Interviewer: What is the target, and where does the binder sit?

Designer: It is a DinB family protein from Chryseobacterium. A 68-residue minibinder lies against helices rich in aromatic residues and histidines, and against neighbouring loops. All structures and binding effects here are computed, not measured.

Interviewer: The target sequence is: MIPSINGLANILKLNEKLFINALENITHEHTNDRLSEHNNPVNWLTNHILWGRYEILNLLGKSNETNPYTDLFKNFKPYDEEIEFNQIEYIKEEWSKMVLLISEALETATEEQLAEEPKSVTPMGIPTKFGNLSFLVWHENYHLGQLAFLKKYYTEEAMKFF

The starting binder is: SFEDKSLPTQMAIALRERDFDLADAVWQKAAAENGGEPDPNVENTLFSFVEFARDSGDEELIEFYRSL

The predicted pose of the binder on its target:
Amino acid sequence: MIPSINGLANILKLNEKLFINALENITHEHTNDRLSEHNNPVNWLTNHILWGRYEILNLLGKSNETNPYTDLFKNFKPYDEEIEFNQIEYIKEEWSKMVLLISEALETATEEQLAEEPKSVTPMGIPTKFGNLSFLVWHENYHLGQLAFLKKYYTEEAMKFF
Amino acid sequence: SFEDKSLPTQMAIALRERDFDLADAVWQKAAAENGGEPDPNVENTLFSFVEFARDSGDEELIEFYRSL
């Protein structure tokens, strides 16, 4: 692994376990529930974190397929309760696959690849694949924080770090 | 220079500077170069900014997005 991405890779590695820990004792009823009209629920967050993992894989050139979660998040509309999100058990299986694929992609990434201009640019501002990777890692942690809050709220037990 | 940058990069710069007149000009130029349809890469750039505008209550960015 090239040293310039060690920090980002370590964050992604920690989040492999944290995502699963955030879902411990979460029920189907929790996944559809909102505290108010202002928050994204568990079903949205889990599927959106998977969306982000597929974006990382595509950025690193290890997938030729369209992100299978794209249609769930088109147009960036507010949460729509009529959207049928993938269920937690399916998401956990997808996560297990993404953990392995992302780890392999990071091991083979090069400085030349990460210096390339991406097709679209993120709020990170620097138009490189490294900049987009940095944004997507931040994005995963942003939503994981929201998920950890809901886990503690619904189960009265915080997300475990270990 | 700014003009030498890709249209997605120009859009990101305009949005980071909160220069919505420039952002609109970049949007219109990208559409003109794409047969009158939104350019997918410029559109995706804009959407990456808008995702958090709804969470944070950035009404100015939301109003810009609605104007397109």
């Amino acid at each position: 692994m090239i040293p310039s991405i060690n920090g980002l890779a370590n964050i992604l590695k920690l989040n492999e376990k944290l995502f699963i820990n955030a879902l411990e004792n979460i029920t189907h009823e929790h996944t559809n529930d909102r505290l108010s009209e202002h928050n994204n629920p568990v079903n949205w967050l889990t599927n959106h974190i998977l969306w982000g993992r597929y974006e990382i894989l595509n950025l690193l050139g290890k997938s030729n397929e369209t992100n299978p979660y794209t249609d769930l998040f088109k147009n960036f509309k507010p949460y729509d309760e009529e959207i049928e999100f993938n269920q937690i058990e399916y998401i956990k299986e997808e996560w297990s696959k993404m953990v392995l694929l992302i780890s392999e992609a990071l091991e083979t990434a090069t400085e030349e690849q990460l210096a390339e201009e991406p097709k679209s640019v993120t709020p990170m501002g620097i138009p490189t694949k490294f900049g987009n990777l940095s944004f997507l890692v931040w994005h995963e942690n942003y939503h994981l924080g929201q998920l950890a809050f809901l886990k503690k709220y619904y189960t009265e037990e915080a997300m475990k770090f270990f | 220079s700014f003009e030498d940058k890709s249209l997605p990069t120009q859009m990101a710069i305009a949005l980071r500077e909160r220069d919505f007149d420039l952002a609109d000009a970049v949007w219109q130029k990208a559409a003109a170069e794409n047969g009158g349809e939104p350019d997918p890469n410029v559109e995706n750039t804009l959407f990456s900014f808008v995702e958090f505008a709804r969470d944070s209550g950035d009404e100015e960015l939301i109003e810009f997005y609605r104007s397109l």

We compare each design with the best so far, the incumbent. Does the binder lose affinity with asparagine in place of Arg16?

Designer: No, predicted affinity is preserved, and the incumbent stays. Arg16, in helix 1, hydrogen-bonds to the target's Pro123 backbone and rests against Gly125. The shorter asparagine only grazes them, suggesting that bond is dispensable.

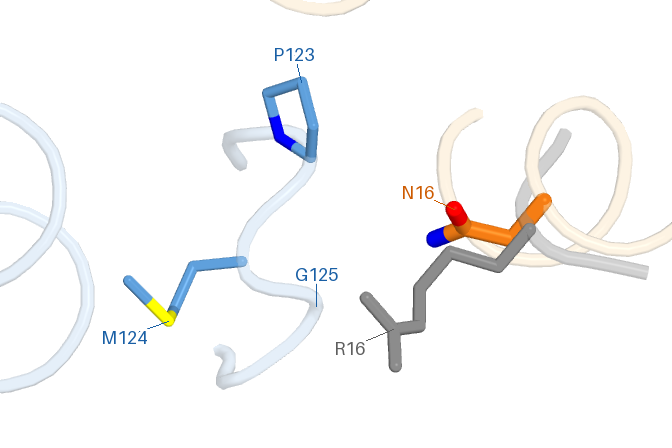
Asparagine (orange) in place of Arg16 (gray), with target Pro123, Met124 and Gly125 (blue). In every panel, a dashed line is a polar contact in that particular model; the description keeps to bonds found in a majority of the models.

Interviewer: Do glutamine in place of Thr45, valine in place of Phe52 and methionine in place of Arg54 make a better or worse binder?

Designer: A far worse one, by prediction. The original helix 3 residues engage target Val121, an aromatic patch around Trp138, and Phe76, respectively. This design cannot be placed reliably on the target, so contacts cannot identify a culprit.

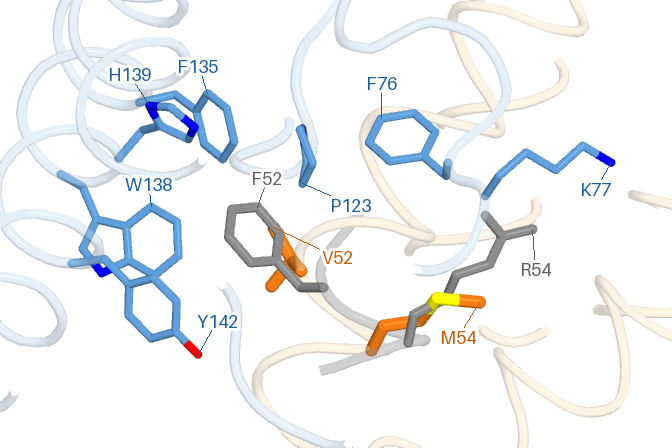
Valine and methionine in place of Phe52 and Arg54, with target Phe76, Phe135 and Trp138.

Interviewer: Should histidine in place of Glu51 go into affinity maturation?

Designer: It is optional; modelled binding seems unaffected, so glutamate stays. From helix 3, Glu51 hydrogen-bonds to target His48, His139 and His143. Histidine gives up the His139 bond but meets target Trp44 and Phe76, which may compensate.

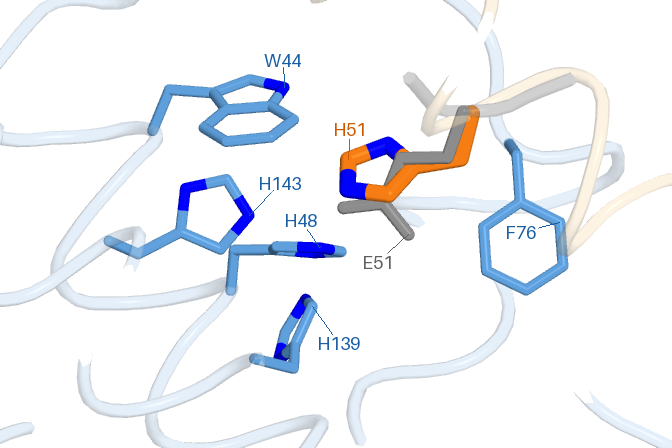
Histidine in place of Glu51, with target Trp44, His48, His139 and His143.

Interviewer: Describe binding with arginine in place of Phe52.

Designer: It is expected to match the incumbent, which stays. Phe52 lies against target Phe135, Trp138, His139 and Tyr142. Arginine keeps Phe135 and Trp138 and adds Pro123, its long chain and flat tip perhaps standing in for the ring.

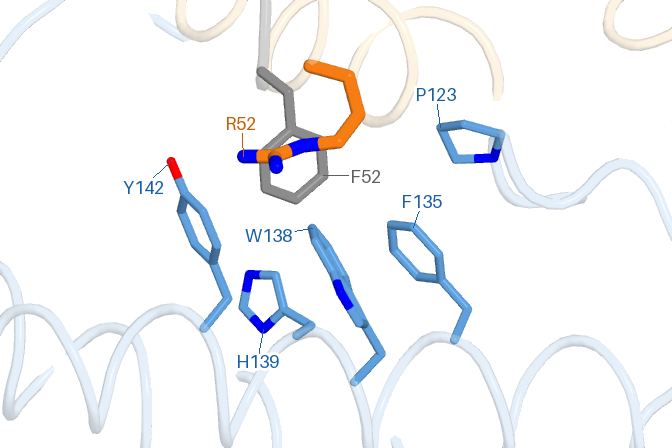
Arginine in place of Phe52, with target Pro123, Phe135 and Trp138.

Interviewer: Does glutamate in place of Ala12 reduce affinity?

Designer: No, computed affinity seems steady, and alanine remains. Either residue touches target Val121 from helix 1. The binder's Ser6 and Thr9 lose their hydrogen bonds to target Glu117, so those bonds may contribute little.

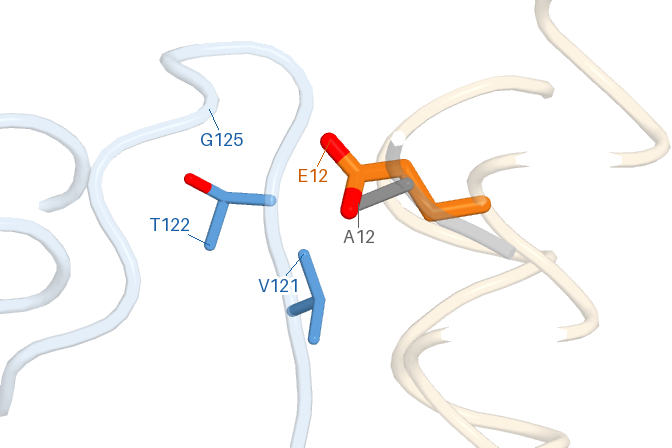
Glutamate in place of Ala12, with target Val121, Thr122 and Gly125.

Interviewer: Does histidine in place of Ser6 give better affinity than the incumbent has?

Designer: No, about equal predicted affinity, so serine stays. In this binder loop, histidine keeps serine's hydrogen bond to target Glu117 and adds one to the Pro118 backbone. The binder's Thr9 loses its own Glu117 bond, possibly offsetting any gain.

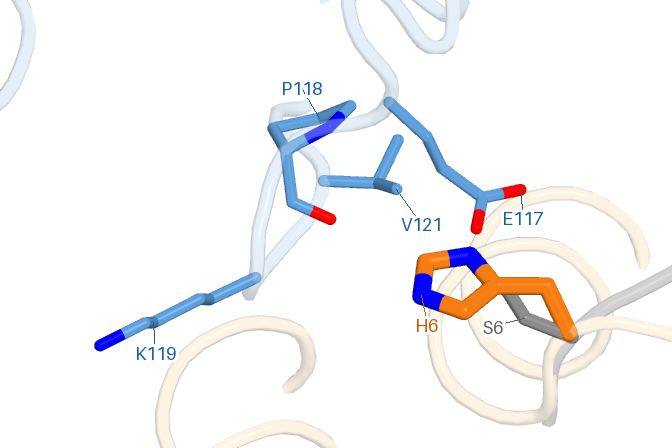
Histidine in place of Ser6, with target Glu117 and Pro118.

Interviewer: Is affinity lost with serine in place of Ala12?

Designer: No, it is preserved in the prediction, and alanine again stays. Serine sits against target Val121 as alanine and glutamate do, so this position seems tolerant of polarity.

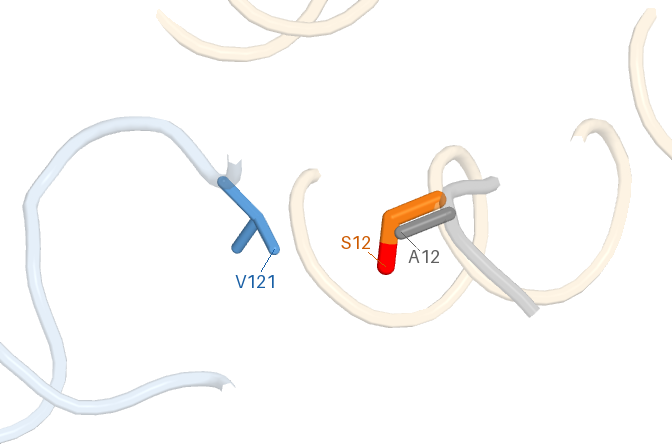
Serine in place of Ala12, with target Val121.

Interviewer: Does leucine in place of Phe52 make the binder better or worse?

Designer: It is predicted to be better, and becomes the incumbent. Leucine nestles against target Pro123, Phe135 and Trp138, leaving His139 and Tyr142. The binder's Asp55 now leans on Tyr142 and gains a hydrogen bond to target Gln146. Arginine reaches the same residues as leucine without benefit, so the gain may reflect a compact, uncharged side chain on a nonpolar patch, or that new bond.

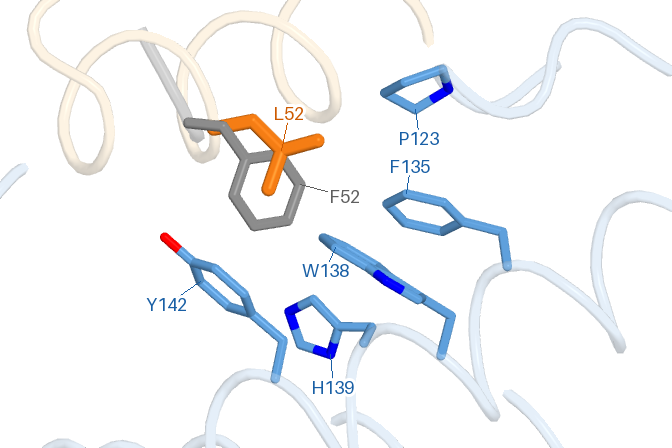
Leucine in place of Phe52, with target Pro123, Phe135, Trp138 and Tyr142.

Interviewer: Should histidine in place of Phe49 go into affinity maturation?

Designer: No; it seems to undermine modelled binding. Both rings reach from helix 3 to target Thr122 and Pro123, but the more polar histidine may suit that surface less. The binder's Asp55 also loses hydrogen bonds to target Asn40 and Gln146.

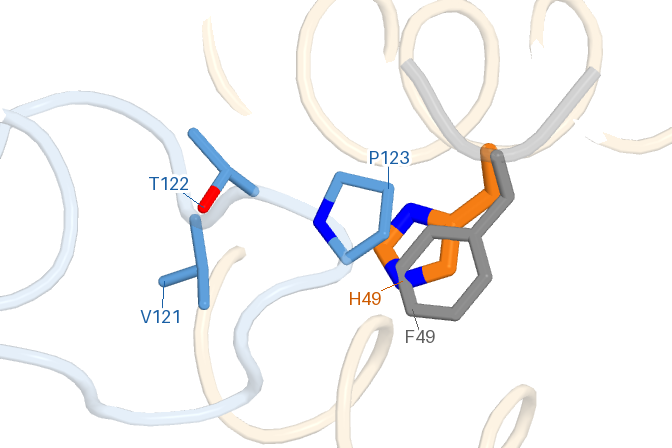
Histidine in place of Phe49, with target Val121, Thr122 and Pro123.

Interviewer: Describe binding with tryptophan in place of Ser48, isoleucine in place of Phe49 and serine in place of Glu51.

Designer: It is predicted to be far weaker than the incumbent's. Where Ser48 touches target Pro123, tryptophan reaches target Trp51, Phe135 and their surroundings. Isoleucine keeps Pro123 but loses target Thr122, and serine forfeits Glu51's bonds to the target histidines. The added bulk apparently cannot make up for the losses, though the replacements cannot be judged separately.

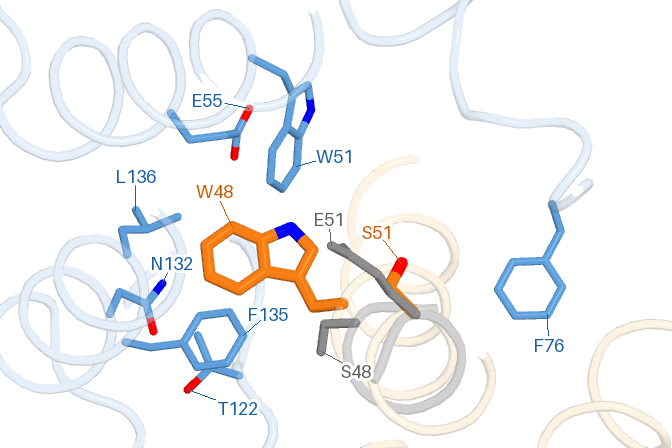
Tryptophan and serine in place of Ser48 and Glu51, with target Trp51, Phe76 and Phe135.

Interviewer: Does tyrosine in place of Thr45 reduce affinity?

Designer: Yes, computed affinity falls sharply. Threonine fits against target Val121 and hydrogen-bonds to its backbone. Tyrosine instead meets the target's Trp51, Glu55, Ser120 and Thr122, and the binder shifts. The ring is probably too large for the original arrangement, and a new hydrogen bond to target Glu55 does not rescue it.

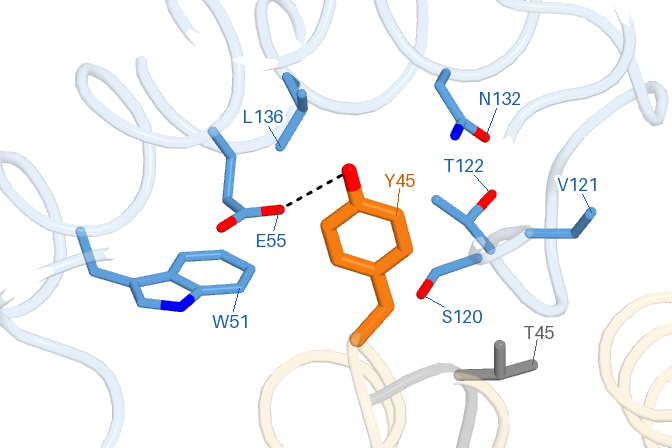
Tyrosine in place of Thr45, with the old binder overlaid on the new pose, beside target Trp51, Glu55 and Val121.

Interviewer: Do tyrosines in place of Phe47 and Arg54, with glutamate in place of Asp55, give better affinity?

Designer: Yes, better predicted affinity, and all three join Leu52 in the new incumbent. On helix 3, Tyr47 trades target Phe76 for Lys74 and adds a hydrogen bond to Asn75. Tyr54 covers target Phe76 and Pro78, giving up arginine's bond to the Phe76 backbone. The binder's Glu55 retains aspartate's bonds to target Asn40, Tyr142 and Gln146. Tyrosines may suit this partly polar, partly nonpolar target loop, but no replacement can be credited alone.

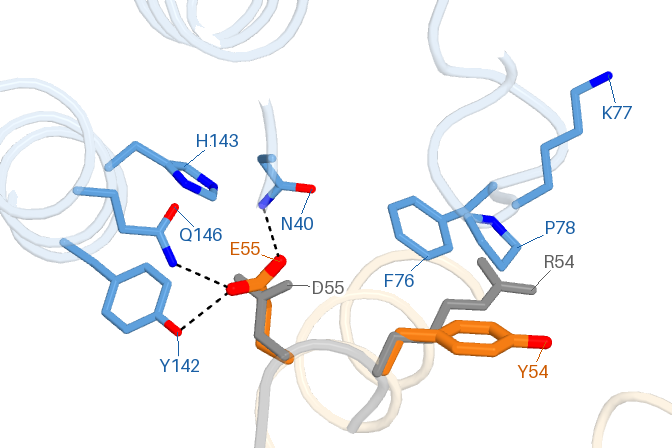
Glutamate and tyrosine in place of Asp55 and Arg54, with target Asn40, Phe76, Pro78 and Tyr142.

Interviewer: Does the binder lose affinity with phenylalanine in place of Thr9?

Designer: No, modelled affinity holds, and threonine stays. The ring keeps this helix 1 position against target Pro127 but cannot hydrogen-bond to Glu117, again suggesting that bond matters little.

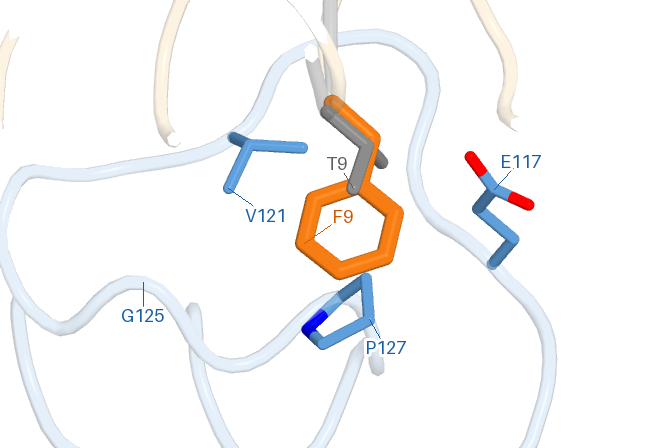
Phenylalanine in place of Thr9, with target Glu117 and Pro127.

Interviewer: Is the binder better or worse with asparagine in place of Ser6, aspartate in place of Glu43 and leucine in place of Glu55?

Designer: Far worse, the prediction says. Asn6 keeps the bond to target Glu117, and position 43 loses only a glancing contact with target Asn75. Leucine still touches target Tyr142 but cannot hydrogen-bond to it, Asn40 or Gln146. That seems the likeliest cause, although it is not isolated and the binder's Thr9 and Tyr47 contacts also change.

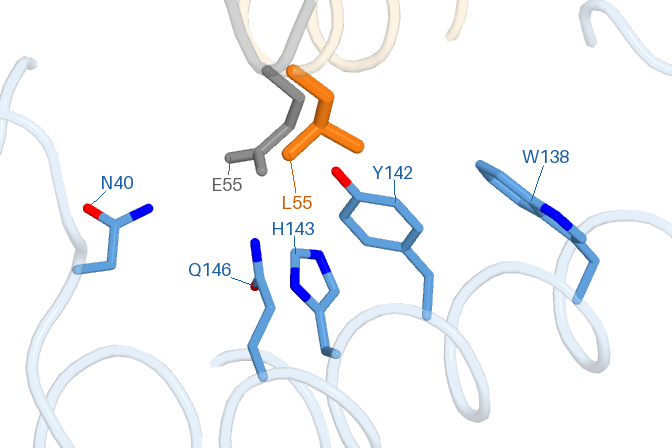
Leucine in place of binder Glu55, with target Asn40, Tyr142 and Gln146.

Interviewer: Should glutamine in place of Asn41, serine in place of Tyr47 and tyrosine in place of Glu55 go into affinity maturation?

Designer: No; together they seem to weaken predicted binding. Gln41, in helix 3, keeps the contact with target Lys119. Ser47 exchanges target Lys74 and Asn75 for a bond to the Phe76 backbone. Tyr55 bonds to target His143 instead of Asn40, Tyr142 and Gln146. Either exchange could be costly.

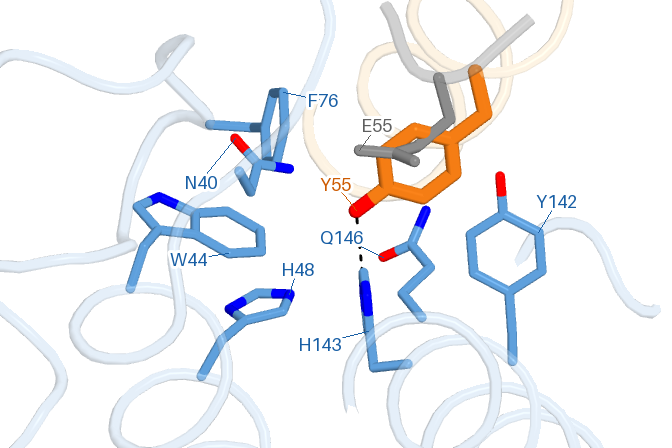
Tyrosine in place of binder Glu55, with target Phe76, Tyr142 and His143.

Interviewer: Describe binding with glutamine in place of Arg16, lysine in place of Phe49 and phenylalanine in place of Leu52.

Designer: It is expected to be much weaker than the incumbent's. Gln16 has no lasting hold on the target, Lys49 loses target Thr122, and Phe52 leaves target Pro123 for Phe135 and Tyr142. The binder's Glu55 also loses its bond to target Asn40. The earlier single replacements point toward positions 49 and 52, though that is an inference.

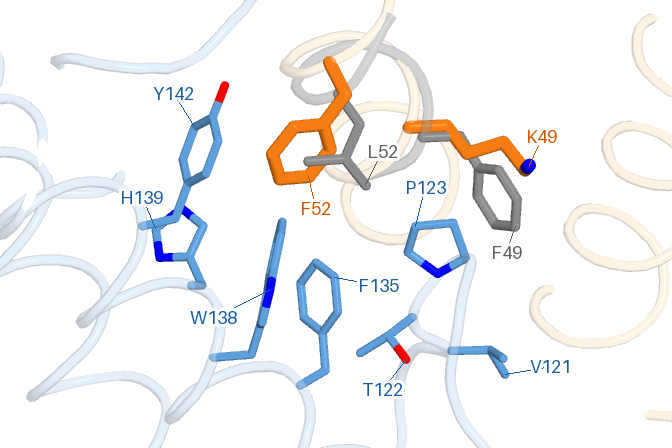
Phenylalanine and lysine in place of Leu52 and Phe49, with target Thr122, Pro123 and Trp138.

Interviewer: Which design is best overall?

Designer: The one carrying Tyr47, Leu52, Tyr54 and Glu55. It is predicted to bind far better than the start, with a confidently modelled interface. Its sequence is: SFEDKSLPTQMAIALRERDFDLADAVWQKAAAENGGEPDPNVENTLYSFVELAYESGDEELIEFYRSL

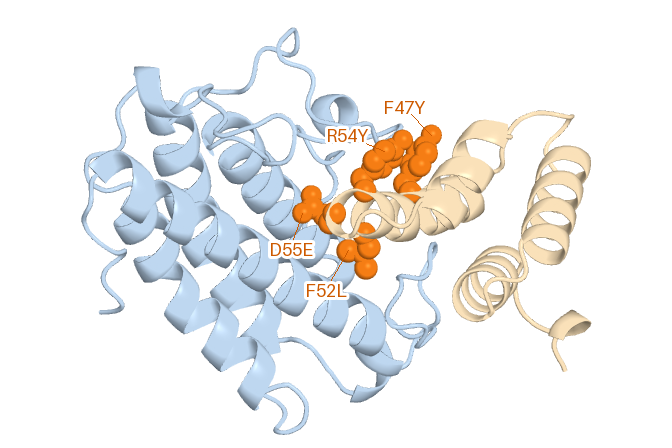
The final complex, with the target pale blue, the binder pale orange and side chains that differ from the start as orange spheres.

Interviewer: What does this target want from a binder?

Designer: The predictions favor an interface carried by helix 3. They favor a small residue like Thr45 against target Val121, and nonpolar Phe49 and Leu52 around target Pro123, with the leucine reaching Trp138. Binder position 51 suits a hydrogen-bonding partner for the target histidines, either glutamate or histidine. Position 55 suits an acidic side chain facing target Asn40, Tyr142 and Gln146. Tyrosines at 47 and 54 fit the target's Phe76 loop, though their support comes from a combined design. Binder positions 6, 9, 12 and 16 tolerate the single replacements tried, without gain.

The predictions argue against a bulky ring at 45 and a polar residue at 49. Less certainly, since other replacements come with them, they also argue against tryptophan at 48, serine at 51 and losing the acid at 55.